Designing an antibody Fv against a copper chaperone

The target is a copper chaperone from Burkholderiaceae.

Target sequence: MEFLLDHALDDEAARAVKHEIWRVDPDAKVQIDRATSRVTVDSWLFPEEFVVAFEDAGFTVRINDH

Starting Fv, with heavy (H:) and light (L:) chains each numbered sequentially: VH: EVQLVESGGGLVQPKGSLKLSCAASGFTFSDATMNWVRQAPGKGLEWVARIDKKSRNYATYYADSVKDRFTISRDDSQSMLYLQMNNLKTEDTAMYYCVRYQVRLDSSGIVGLYIYWGQGTLVTVSA VL: DIQMTQSTSSLSASLGDRVTISCRASQDIHELLNWYQQKPDGTVKVLIYYADNLESGVPSRFSGSGSGTDYSLTISNLEQEDIATYFCQQDLLPRWTFGGGTKLEIK

Backbone model:
Amino acid sequence: MEFLLDHALDDEAARAVKHEIWRVDPDAKVQIDRATSRVTVDSWLFPEEFVVAFEDAGFTVRINDH
Amino acid sequence: EVQLVESGGGLVQPKGSLKLSCAASGFTFSDATMNWVRQAPGKGLEWVARIDKKSRNYATYYADSVKDRFTISRDDSQSMLYLQMNNLKTEDTAMYYCVRYQVRLDSSGIVGLYIYWGQGTLVTVSA
Amino acid sequence: DIQMTQSTSSLSASLGDRVTISCRASQDIHELLNWYQQKPDGTVKVLIYYADNLESGVPSRFSGSGSGTDYSLTISNLEQEDIATYFCQQDLLPRWTFGGGTKLEIK
Repeated sequence: MEFLLDHALDDEAARAVKHEIWRVDPDAKVQIDRATSRVTVDSWLFPEEFVVAFEDAGFTVRINDH
Repeated sequence: EVQLVESGGGLVQPKGSLKLSCAASGFTFSDATMNWVRQAPGKGLEWVARIDKKSRNYATYYADSVKDRFTISRDDSQSMLYLQMNNLKTEDTAMYYCVRYQVRLDSSGIVGLYIYWGQGTLVTVSA
Repeated sequence: DIQMTQSTSSLSASLGDRVTISCRASQDIHELLNWYQQKPDGTVKVLIYYADNLESGVPSRFSGSGSGTDYSLTISNLEQEDIATYFCQQDLLPRWTFGGGTKLEIK
């Protein structure tokens, strides 16, 4: 699954994003493209589980359905 | 200025009960995840319990050593954190710290991790 | 649970020295590691979060590094106020675990 954040990601923000994903699923595989603010998550959970965590931490996010 | 002030510590006998309080100020308490961490005399730090914020349904987590004996709770309207400790044991003797934990993204997009500790309140469990 | 090991429990050094305190996790914690300073009076504050980010107001002589399972805190140009016990803590899981602490003394 892929998420689009509305915020440019420096090193600290990228770690915070990964941290929020791992709070939901500690076994998730996460890849971040900082230039495009795209976050790829490999998890057995539904994308909506992660959106709540992101928004709760103050990130604005969209699910990228592909 | 962030302040966390613990109270309610004291001397108690084994199998007794005690309720700790932590008064918070200088930040939006409802936006923070709250923790209790303890330190037995001459020992290291041990996490005790966590309570999440309202948007996470106030989810609670406990160390195995205190599960079913301790209850963490919060009152967001009063900016208070609590720890109800029942069936106390001598190994519960420790300094108990209130710890604020918060990930925050500011309006300029800078992420901060806000971790603040209170000064602690001493609990002594002795026959 | 993730075990955190600080192999050095106490360390003695001179003013102006550079010291390194090590911390090892029982599994990859993905740089989600915090460092705390506990002063002799019992007050605790965060120095470093997410392995290498310096907390606001902490002197630049403190730095953190590491990845995977191996992390370190470095203090350069030791000062008297650095007498403290230093703890690492994994922040990957909600059930926090701390290293055993490293007590720093100035000769």

All structures here are modeled, so every effect on binding is a prediction rather than a measurement.

1. The starting Fv is our first working design. The substitution is L to T at position L:32, in CDR-L1, where the leucine rests against target H19 and W22. Bearing this substitution, the binder is predicted to bind less strongly, so the leucine stays. The variant cannot be placed reliably on the target. Threonine is shorter and more polar, and probably covers the two rings less well.

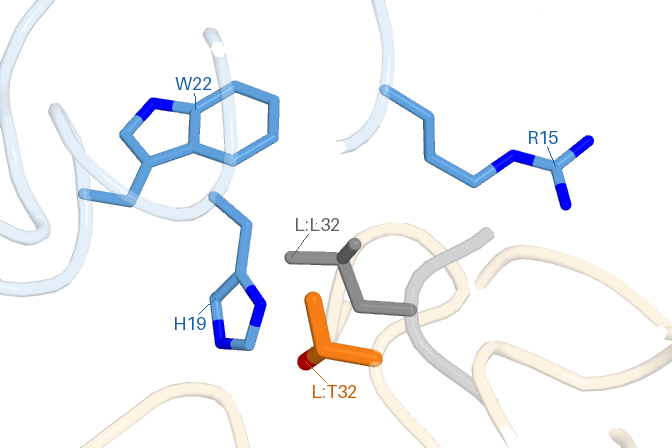
L to T at position L:32 near target R15, H19 and W22, with the old side chain gray, the new one orange and target residues blue. The close-ups each come from a single predicted structure, whose polar contacts are dashed; only those that persist from model to model count as bonds in the text.

2. Two substitutions come together: K to R at position H:53 and H to R at position L:30. In CDR-H2, H:K53 lies against target D56, forming a salt bridge and a hydrogen bond to its backbone. In CDR-L1, L:H30 touches target W22. Predicted binding deteriorates, and neither substitution is kept. The modeled complex is too uncertain to show new contacts, and this trial alone cannot tell us which arginine is responsible.

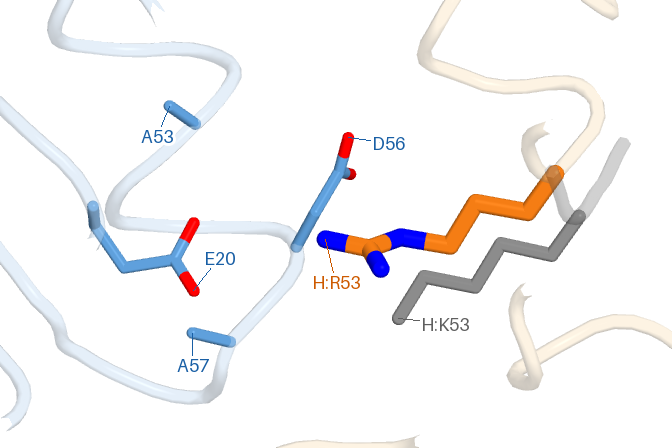
K to R at position H:53, with target E20, A53, D56 and A57.

3. This trial pairs N to Q at position L:53, in CDR-L2, with L to V at position L:92, in CDR-L3. The asparagine contacts target E12 and the leucine contacts target W22. Computed binding goes down, so both original residues remain. No dependable binding geometry emerges. Each substitution preserves chemical character while changing length, which suggests that reach matters at one or both sites.

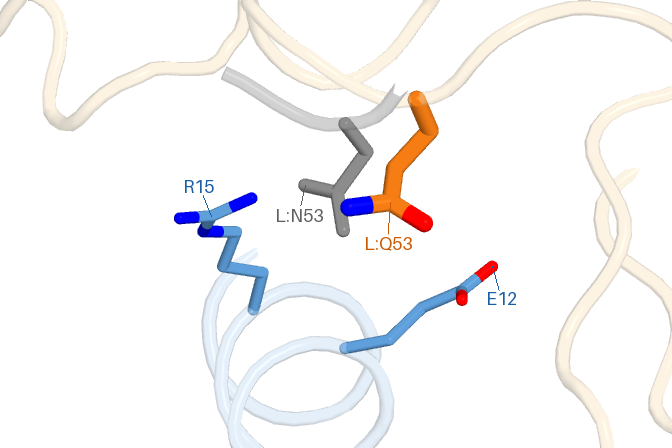
N to Q at position L:53, with target E12 and R15.

4. The substitution is D to E at position L:91, in CDR-L3. The aspartate sits against target H19 and hydrogen-bonds to it through its own backbone. With glutamate, the binder is expected to hold the target less firmly, and the aspartate stays. The new contacts are unresolved. Since the charge is unchanged, the extra methylene may be hard to accommodate beside the histidine.

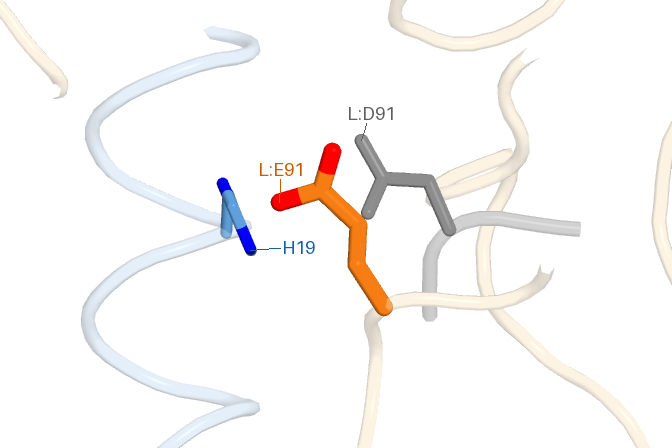
D to E at position L:91, with target H19.

5. Here H to R at position L:30 comes alone, replacing the histidine that touches target W22. Swap in arginine and the binder ends up with about the same predicted strength as the working design, which is left as it is. L:R30 maintains the tryptophan contact and adds a hydrogen bond to the backbone of target A28, without evident benefit. This tolerance points to H:R53 as the likelier cause of the loss in trial 2.

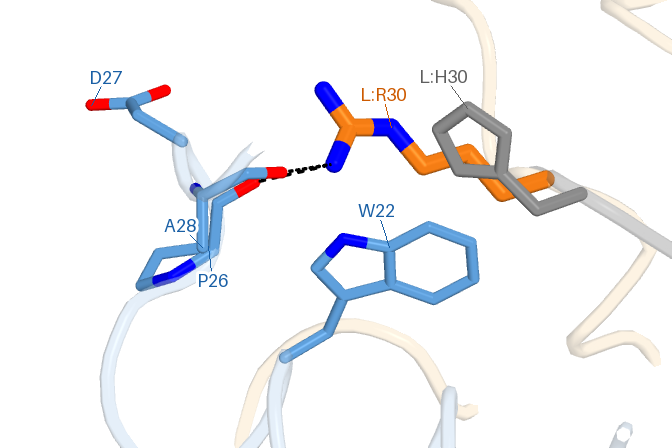
H to R at position L:30, with target W22, P26, D27 and A28.

6. The substitutions are L to G at position H:105, in CDR-H3, and L to F at position L:32. H:L105 contacts target loop residues H7 and F59, while L:L32 meets target H19 and W22. The pair appears to impair binding in the model and is dropped. Without a trustworthy structure we can only infer why: glycine removes a nonpolar side chain, and phenylalanine may crowd the rings it faces.

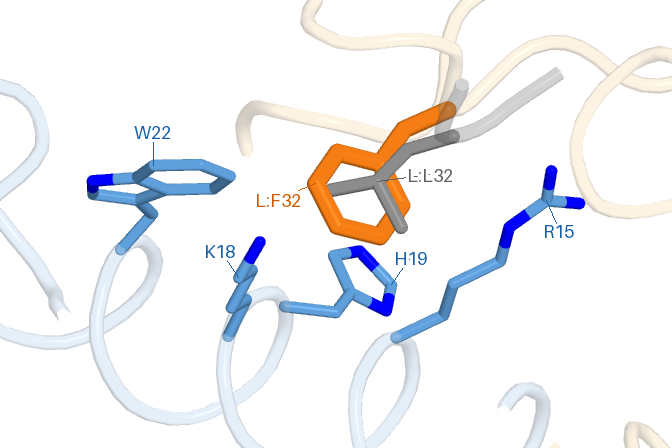
L to F at position L:32, with target R15, K18, H19 and W22.

7. L to Y at position L:32 accompanies D to E at position L:52. The leucine lies against target H19 and W22, and the CDR-L2 aspartate forms a salt bridge with target R15. Bearing both substitutions, the binder is predicted to bind less strongly, and neither is kept. Its placement is uncertain. Smaller and larger replacements for L:L32 have now appeared in losing variants, suggesting that leucine fits well, although only threonine was tested alone.

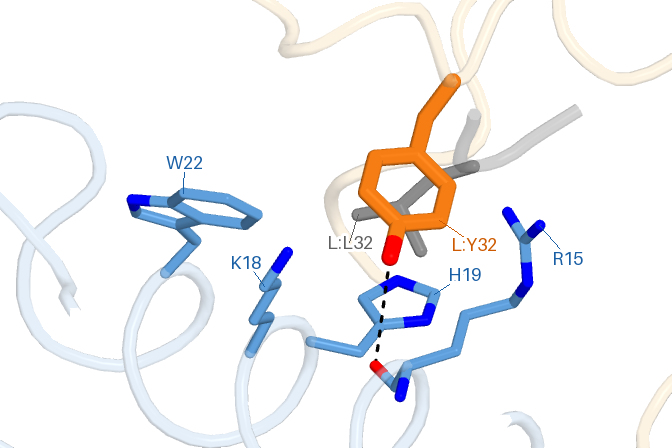
L to Y at position L:32, with target R15, K18, H19 and W22.

8. This trial combines K to D at position H:53 with H to W at position L:30. The lysine pairs with target D56, and the histidine touches target W22. Modeled binding deteriorates, leaving the working design unchanged. There is no reliable complex to inspect. Repulsion between the new aspartate and target D56 is plausible, but the bulky tryptophan could also contribute.

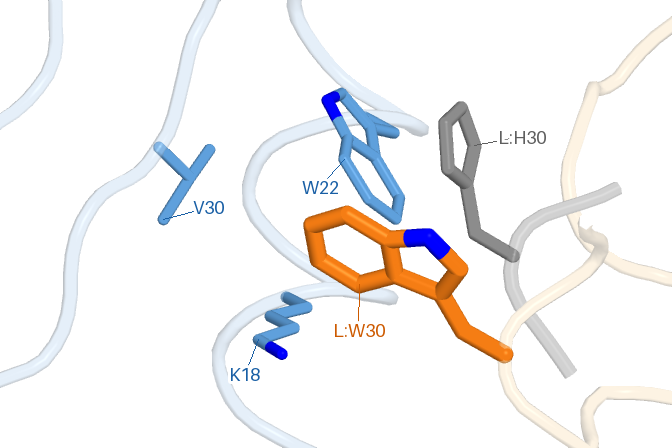
H to W at position L:30, with target K18, W22 and V30.

9. Both substitutions fall in CDR-H3: Y to E at position H:101 and V to I at position H:103. The tyrosine leans on target R23, while the valine only grazes target A16, E20 and A57. Predicted binding goes up sharply, and this variant becomes the working design. H:E101 forms a salt bridge with target R23, and H:I103 fits against target H19, E20 and R23, although H:K53 loses its salt bridge to target D56. The new acid may offset the positive charge of H:R50, which starts out close to target R23, while isoleucine probably fills space that valine leaves open. Their contributions cannot be separated.

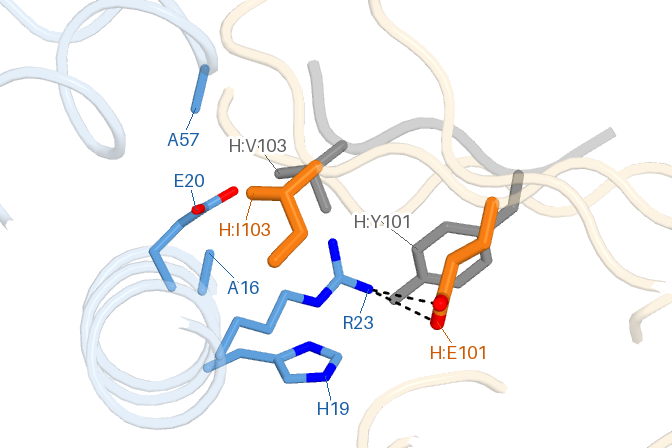
Y to E at position H:101 and V to I at position H:103, with target A16, H19, E20, R23 and A57.

10. E to Y at position H:101 comes with L to Y at position H:105. The glutamate pairs with target R23. The leucine touches target H7 and G58 and shares a backbone-to-backbone hydrogen bond with target A57. With both tyrosines, the binder is predicted to hold the target far less firmly, so they are discarded. H:Y101 only brushes target R23, while H:Y105 hydrogen-bonds to target E20 and lies against D56 and A57. The binder shifts: H:R56 gains a salt bridge to target D56 and L:L92 reaches target P26, but H:I103 leaves target H19 and H:V111 leaves target A13 and F59. The new contacts apparently do not repay the lost charge pair and CDR-H3 packing.

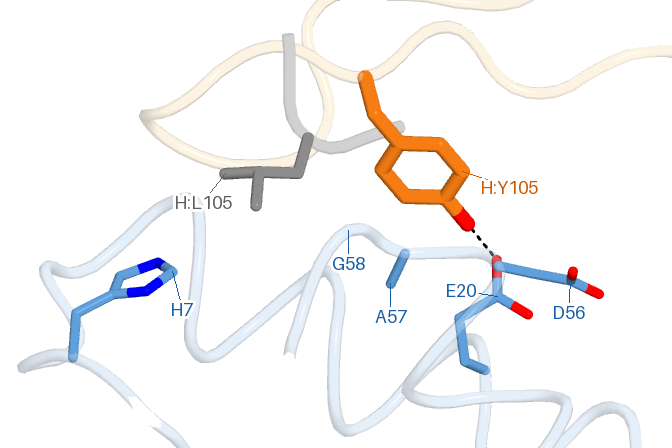
L to Y at position H:105, with target H7, E20, D56, A57 and G58.

11. The substitution is Y to H at position L:49, a framework site where tyrosine touches and hydrogen-bonds to target E12. Swap in histidine and the Fv ends up a stronger predicted binder, becoming the working design. L:H49 makes the same kinds of contact, so these do not explain the gain. A smaller ring that can carry positive charge may suit the glutamate better.

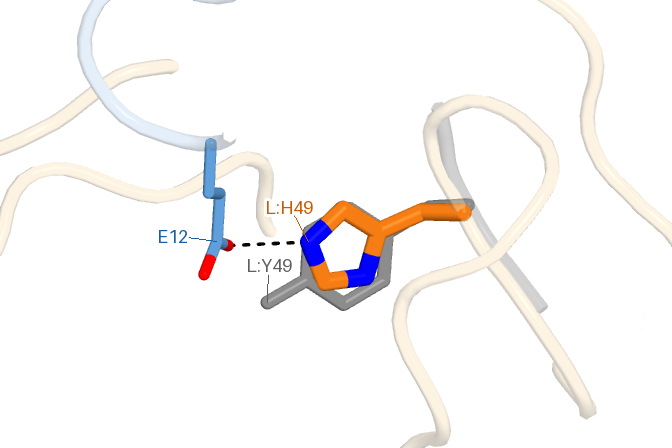
Y to H at position L:49, with target E12.

12. This trial joins R to W at position H:56, in CDR-H2, with L to V at position H:105. The arginine contacts target V24 and hydrogen-bonds to the backbone of target R23. The leucine touches target H7 and G58, with its backbone bonded to target A57. The pair appears to improve binding in the model, and both enter the working design. H:W56 lies against target R23 and V24. H:V105 retains the leucine's contacts and adds target F59, while H:I103 loses touch with target R23. Better nonpolar packing at either substituted site could account for the gain.

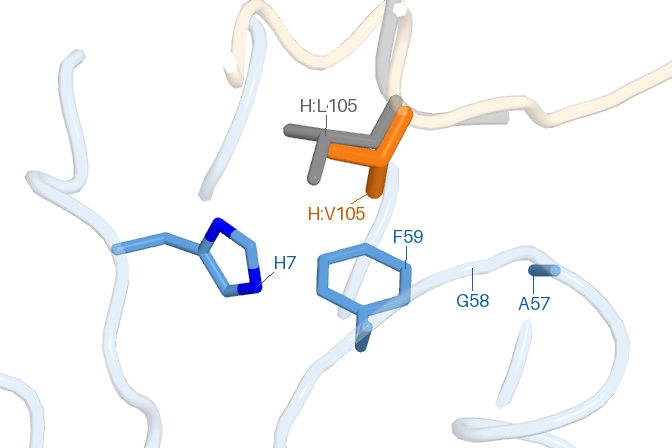
L to V at position H:105, with target H7, A57, G58 and F59.

13. In CDR-H3, V to L at position H:105 accompanies S to G at position H:108. The valine contacts target H7, G58 and F59 and makes the backbone hydrogen bond to target A57; the serine has no lasting target contact. Bearing these substitutions, the binder is expected to bind less strongly, and both are set aside. H:L105 retains only target H7, and H:G108 has no steady partner either. Leucine may fit this site less well, though glycine could also loosen the loop.

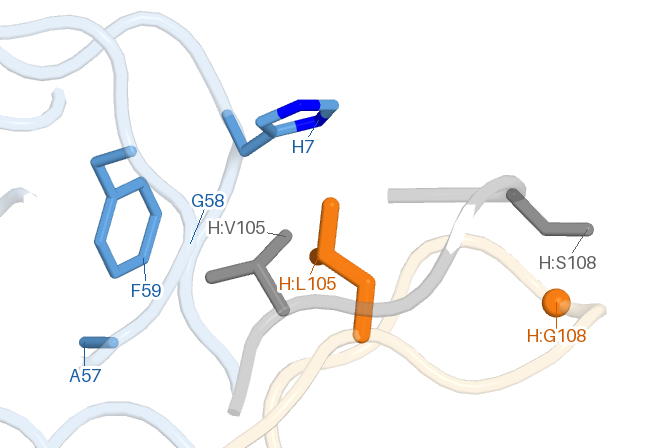
V to L at position H:105 and S to G at position H:108, with target H7, A57, G58 and F59.

14. The substitution is H to Y at position L:49, where histidine touches and hydrogen-bonds to target E12. Predicted binding deteriorates greatly, so the histidine stays. The model finds no convincing placement for the variant. The result supports the preference seen in trial 11 without revealing its structural cause.

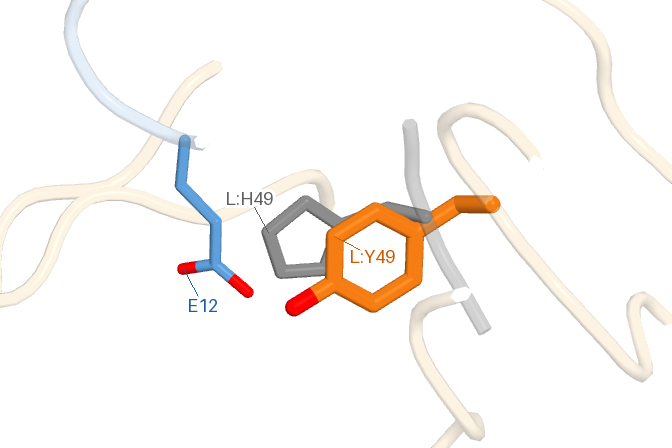
H to Y at position L:49, with target E12.

15. K to R at position H:53 comes with Y to E at position L:50, in CDR-L2. In the working design, the lysine touches target D56 and again forms a salt bridge with it. The tyrosine spreads across target R15, A16 and H19, hydrogen-bonding to H19 and, through its own backbone, to R15. Computed binding goes down steeply, and neither substitution is kept. The new contacts cannot be established. Glutamate probably cannot replace the ring's broad contact with the helix, but H:R53 is already suspect and may share the blame.

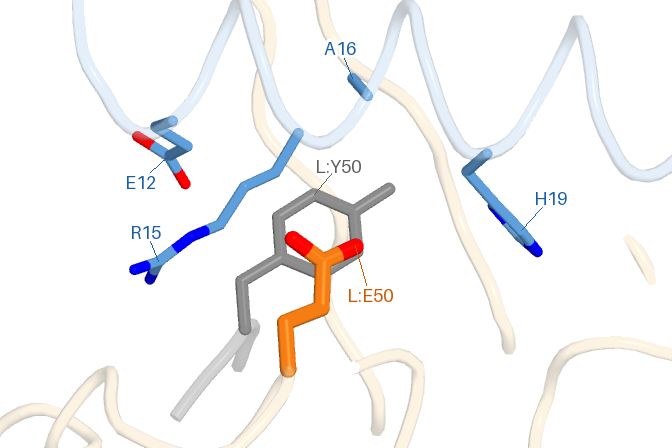
Y to E at position L:50, with target E12, R15, A16 and H19.

16. The substitutions are H to R at position L:30 and H to Y at position L:49, whose histidines contact target W22 and E12, respectively. With both, the binder is predicted to hold the target far less firmly, so the histidines remain. L:R30 still touches target W22 and hydrogen-bonds to the backbones of target P26 and A28. L:Y49 keeps the hydrogen bond to target E12 but loses the packing. Elsewhere, H:W56 gains contacts with target V52 and D56, including a hydrogen bond to the latter, while H:V105 loses target H7 and L:E31 loses target R15. Given trial 14, tyrosine is the likelier cause.

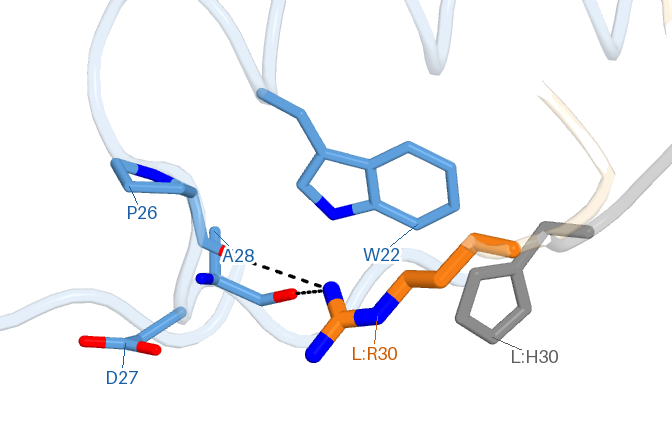
H to R at position L:30, with target W22, P26, D27 and A28.

17. H to R at position L:30 is now made alone in the current working design, again replacing a contact with target W22. Swap it in and the binder ends up binding much as before in the model, so it is not adopted. L:R30 touches target W22 and hydrogen-bonds to the backbone of target P26, while L:L92 loses its contact with that tryptophan. These effects may cancel, and the result further implicates L:Y49 in trial 16.

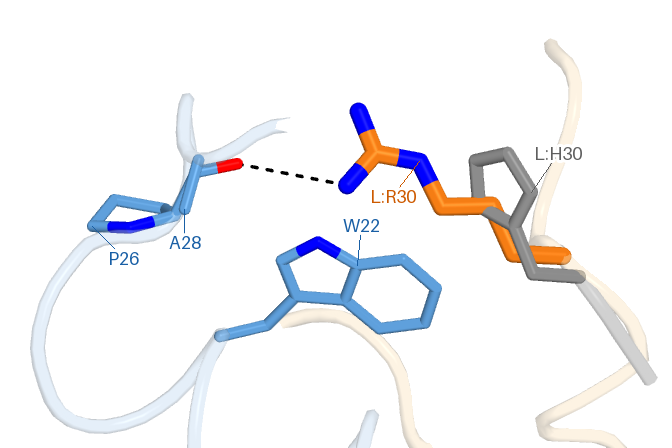
H to R at position L:30, with target W22, P26 and A28.

18. The substitution is V to L at position H:105, where valine contacts target H7, G58 and F59 and shares a backbone hydrogen bond with target A57. Leucine appears to impair binding in the model, so valine stays. The hydrogen bond survives, but the packing is lost, suggesting that the shorter, beta-branched valine nestles better against these loops. The glycine is therefore not needed to explain trial 13, and valine probably contributes to the gain in trial 12.

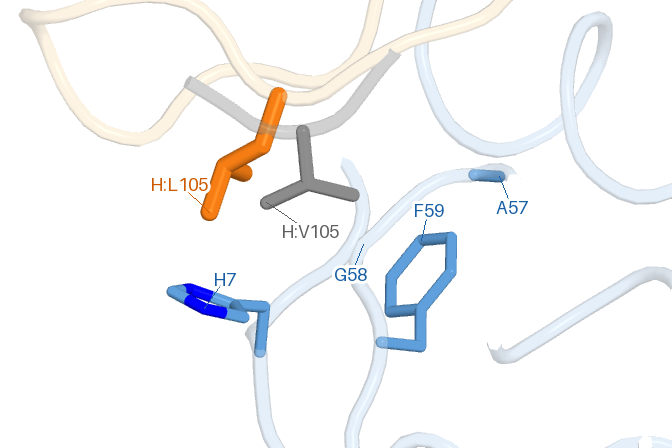
V to L at position H:105, with target H7, A57, G58 and F59.

The best design overall is the one from trial 12, which carries H:W56, H:E101, H:I103, H:V105 and L:H49. It is predicted to bind far more strongly than the starting Fv, and its interface is modeled with confidence.

Final sequence: VH: EVQLVESGGGLVQPKGSLKLSCAASGFTFSDATMNWVRQAPGKGLEWVARIDKKSWNYATYYADSVKDRFTISRDDSQSMLYLQMNNLKTEDTAMYYCVREQIRVDSSGIVGLYIYWGQGTLVTVSA VL: DIQMTQSTSSLSASLGDRVTISCRASQDIHELLNWYQQKPDGTVKVLIHYADNLESGVPSRFSGSGSGTDYSLTISNLEQEDIATYFCQQDLLPRWTFGGGTKLEIK

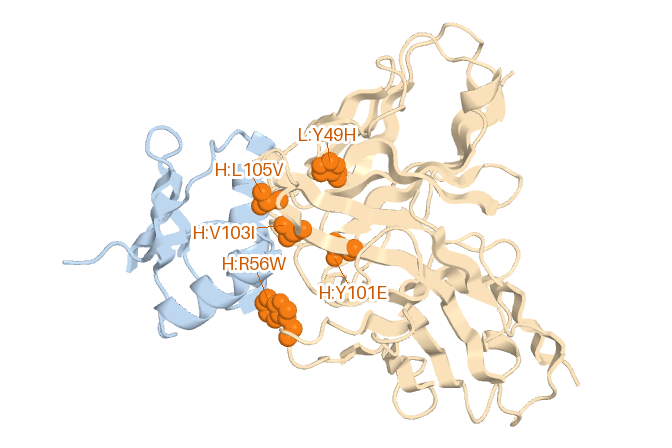
The whole final complex, with the target pale blue, the binder pale orange and side chains that differ from the start as orange spheres.

What does this target want from a binder? On the light chain, the predictions favor histidine over tyrosine at L:49, facing target E12. They also favor retaining the aromatic L:Y50, the medium-sized nonpolar L:L32 and the short L:D91 around target H19, with L:L92 against target W22 and the acidic L:D52 opposite target R15. The evidence for L:Y50, L:D52 and L:L92 comes only from paired substitutions. Position L:30 accepts histidine or arginine.

On the heavy chain, the predictions favor a compact valine at H:105 against target H7, G58 and F59, and probably lysine at H:53 for target D56. An acid at H:101 and isoleucine at H:103 are favored as a pair, although in the final model it is H:D52 that forms the salt bridge with target R23. Tryptophan at H:56 covers target R23 and V24, but its separate value is untested.

The predictions argue against shrinking L:L32 to threonine or lengthening L:D91 or H:V105. Less directly, they disfavor aromatic rings at L:32, glycine or tyrosine at H:105, and acids at L:50 or H:53. An added hydrogen bond does not by itself promise stronger predicted binding, especially when existing packing is lost.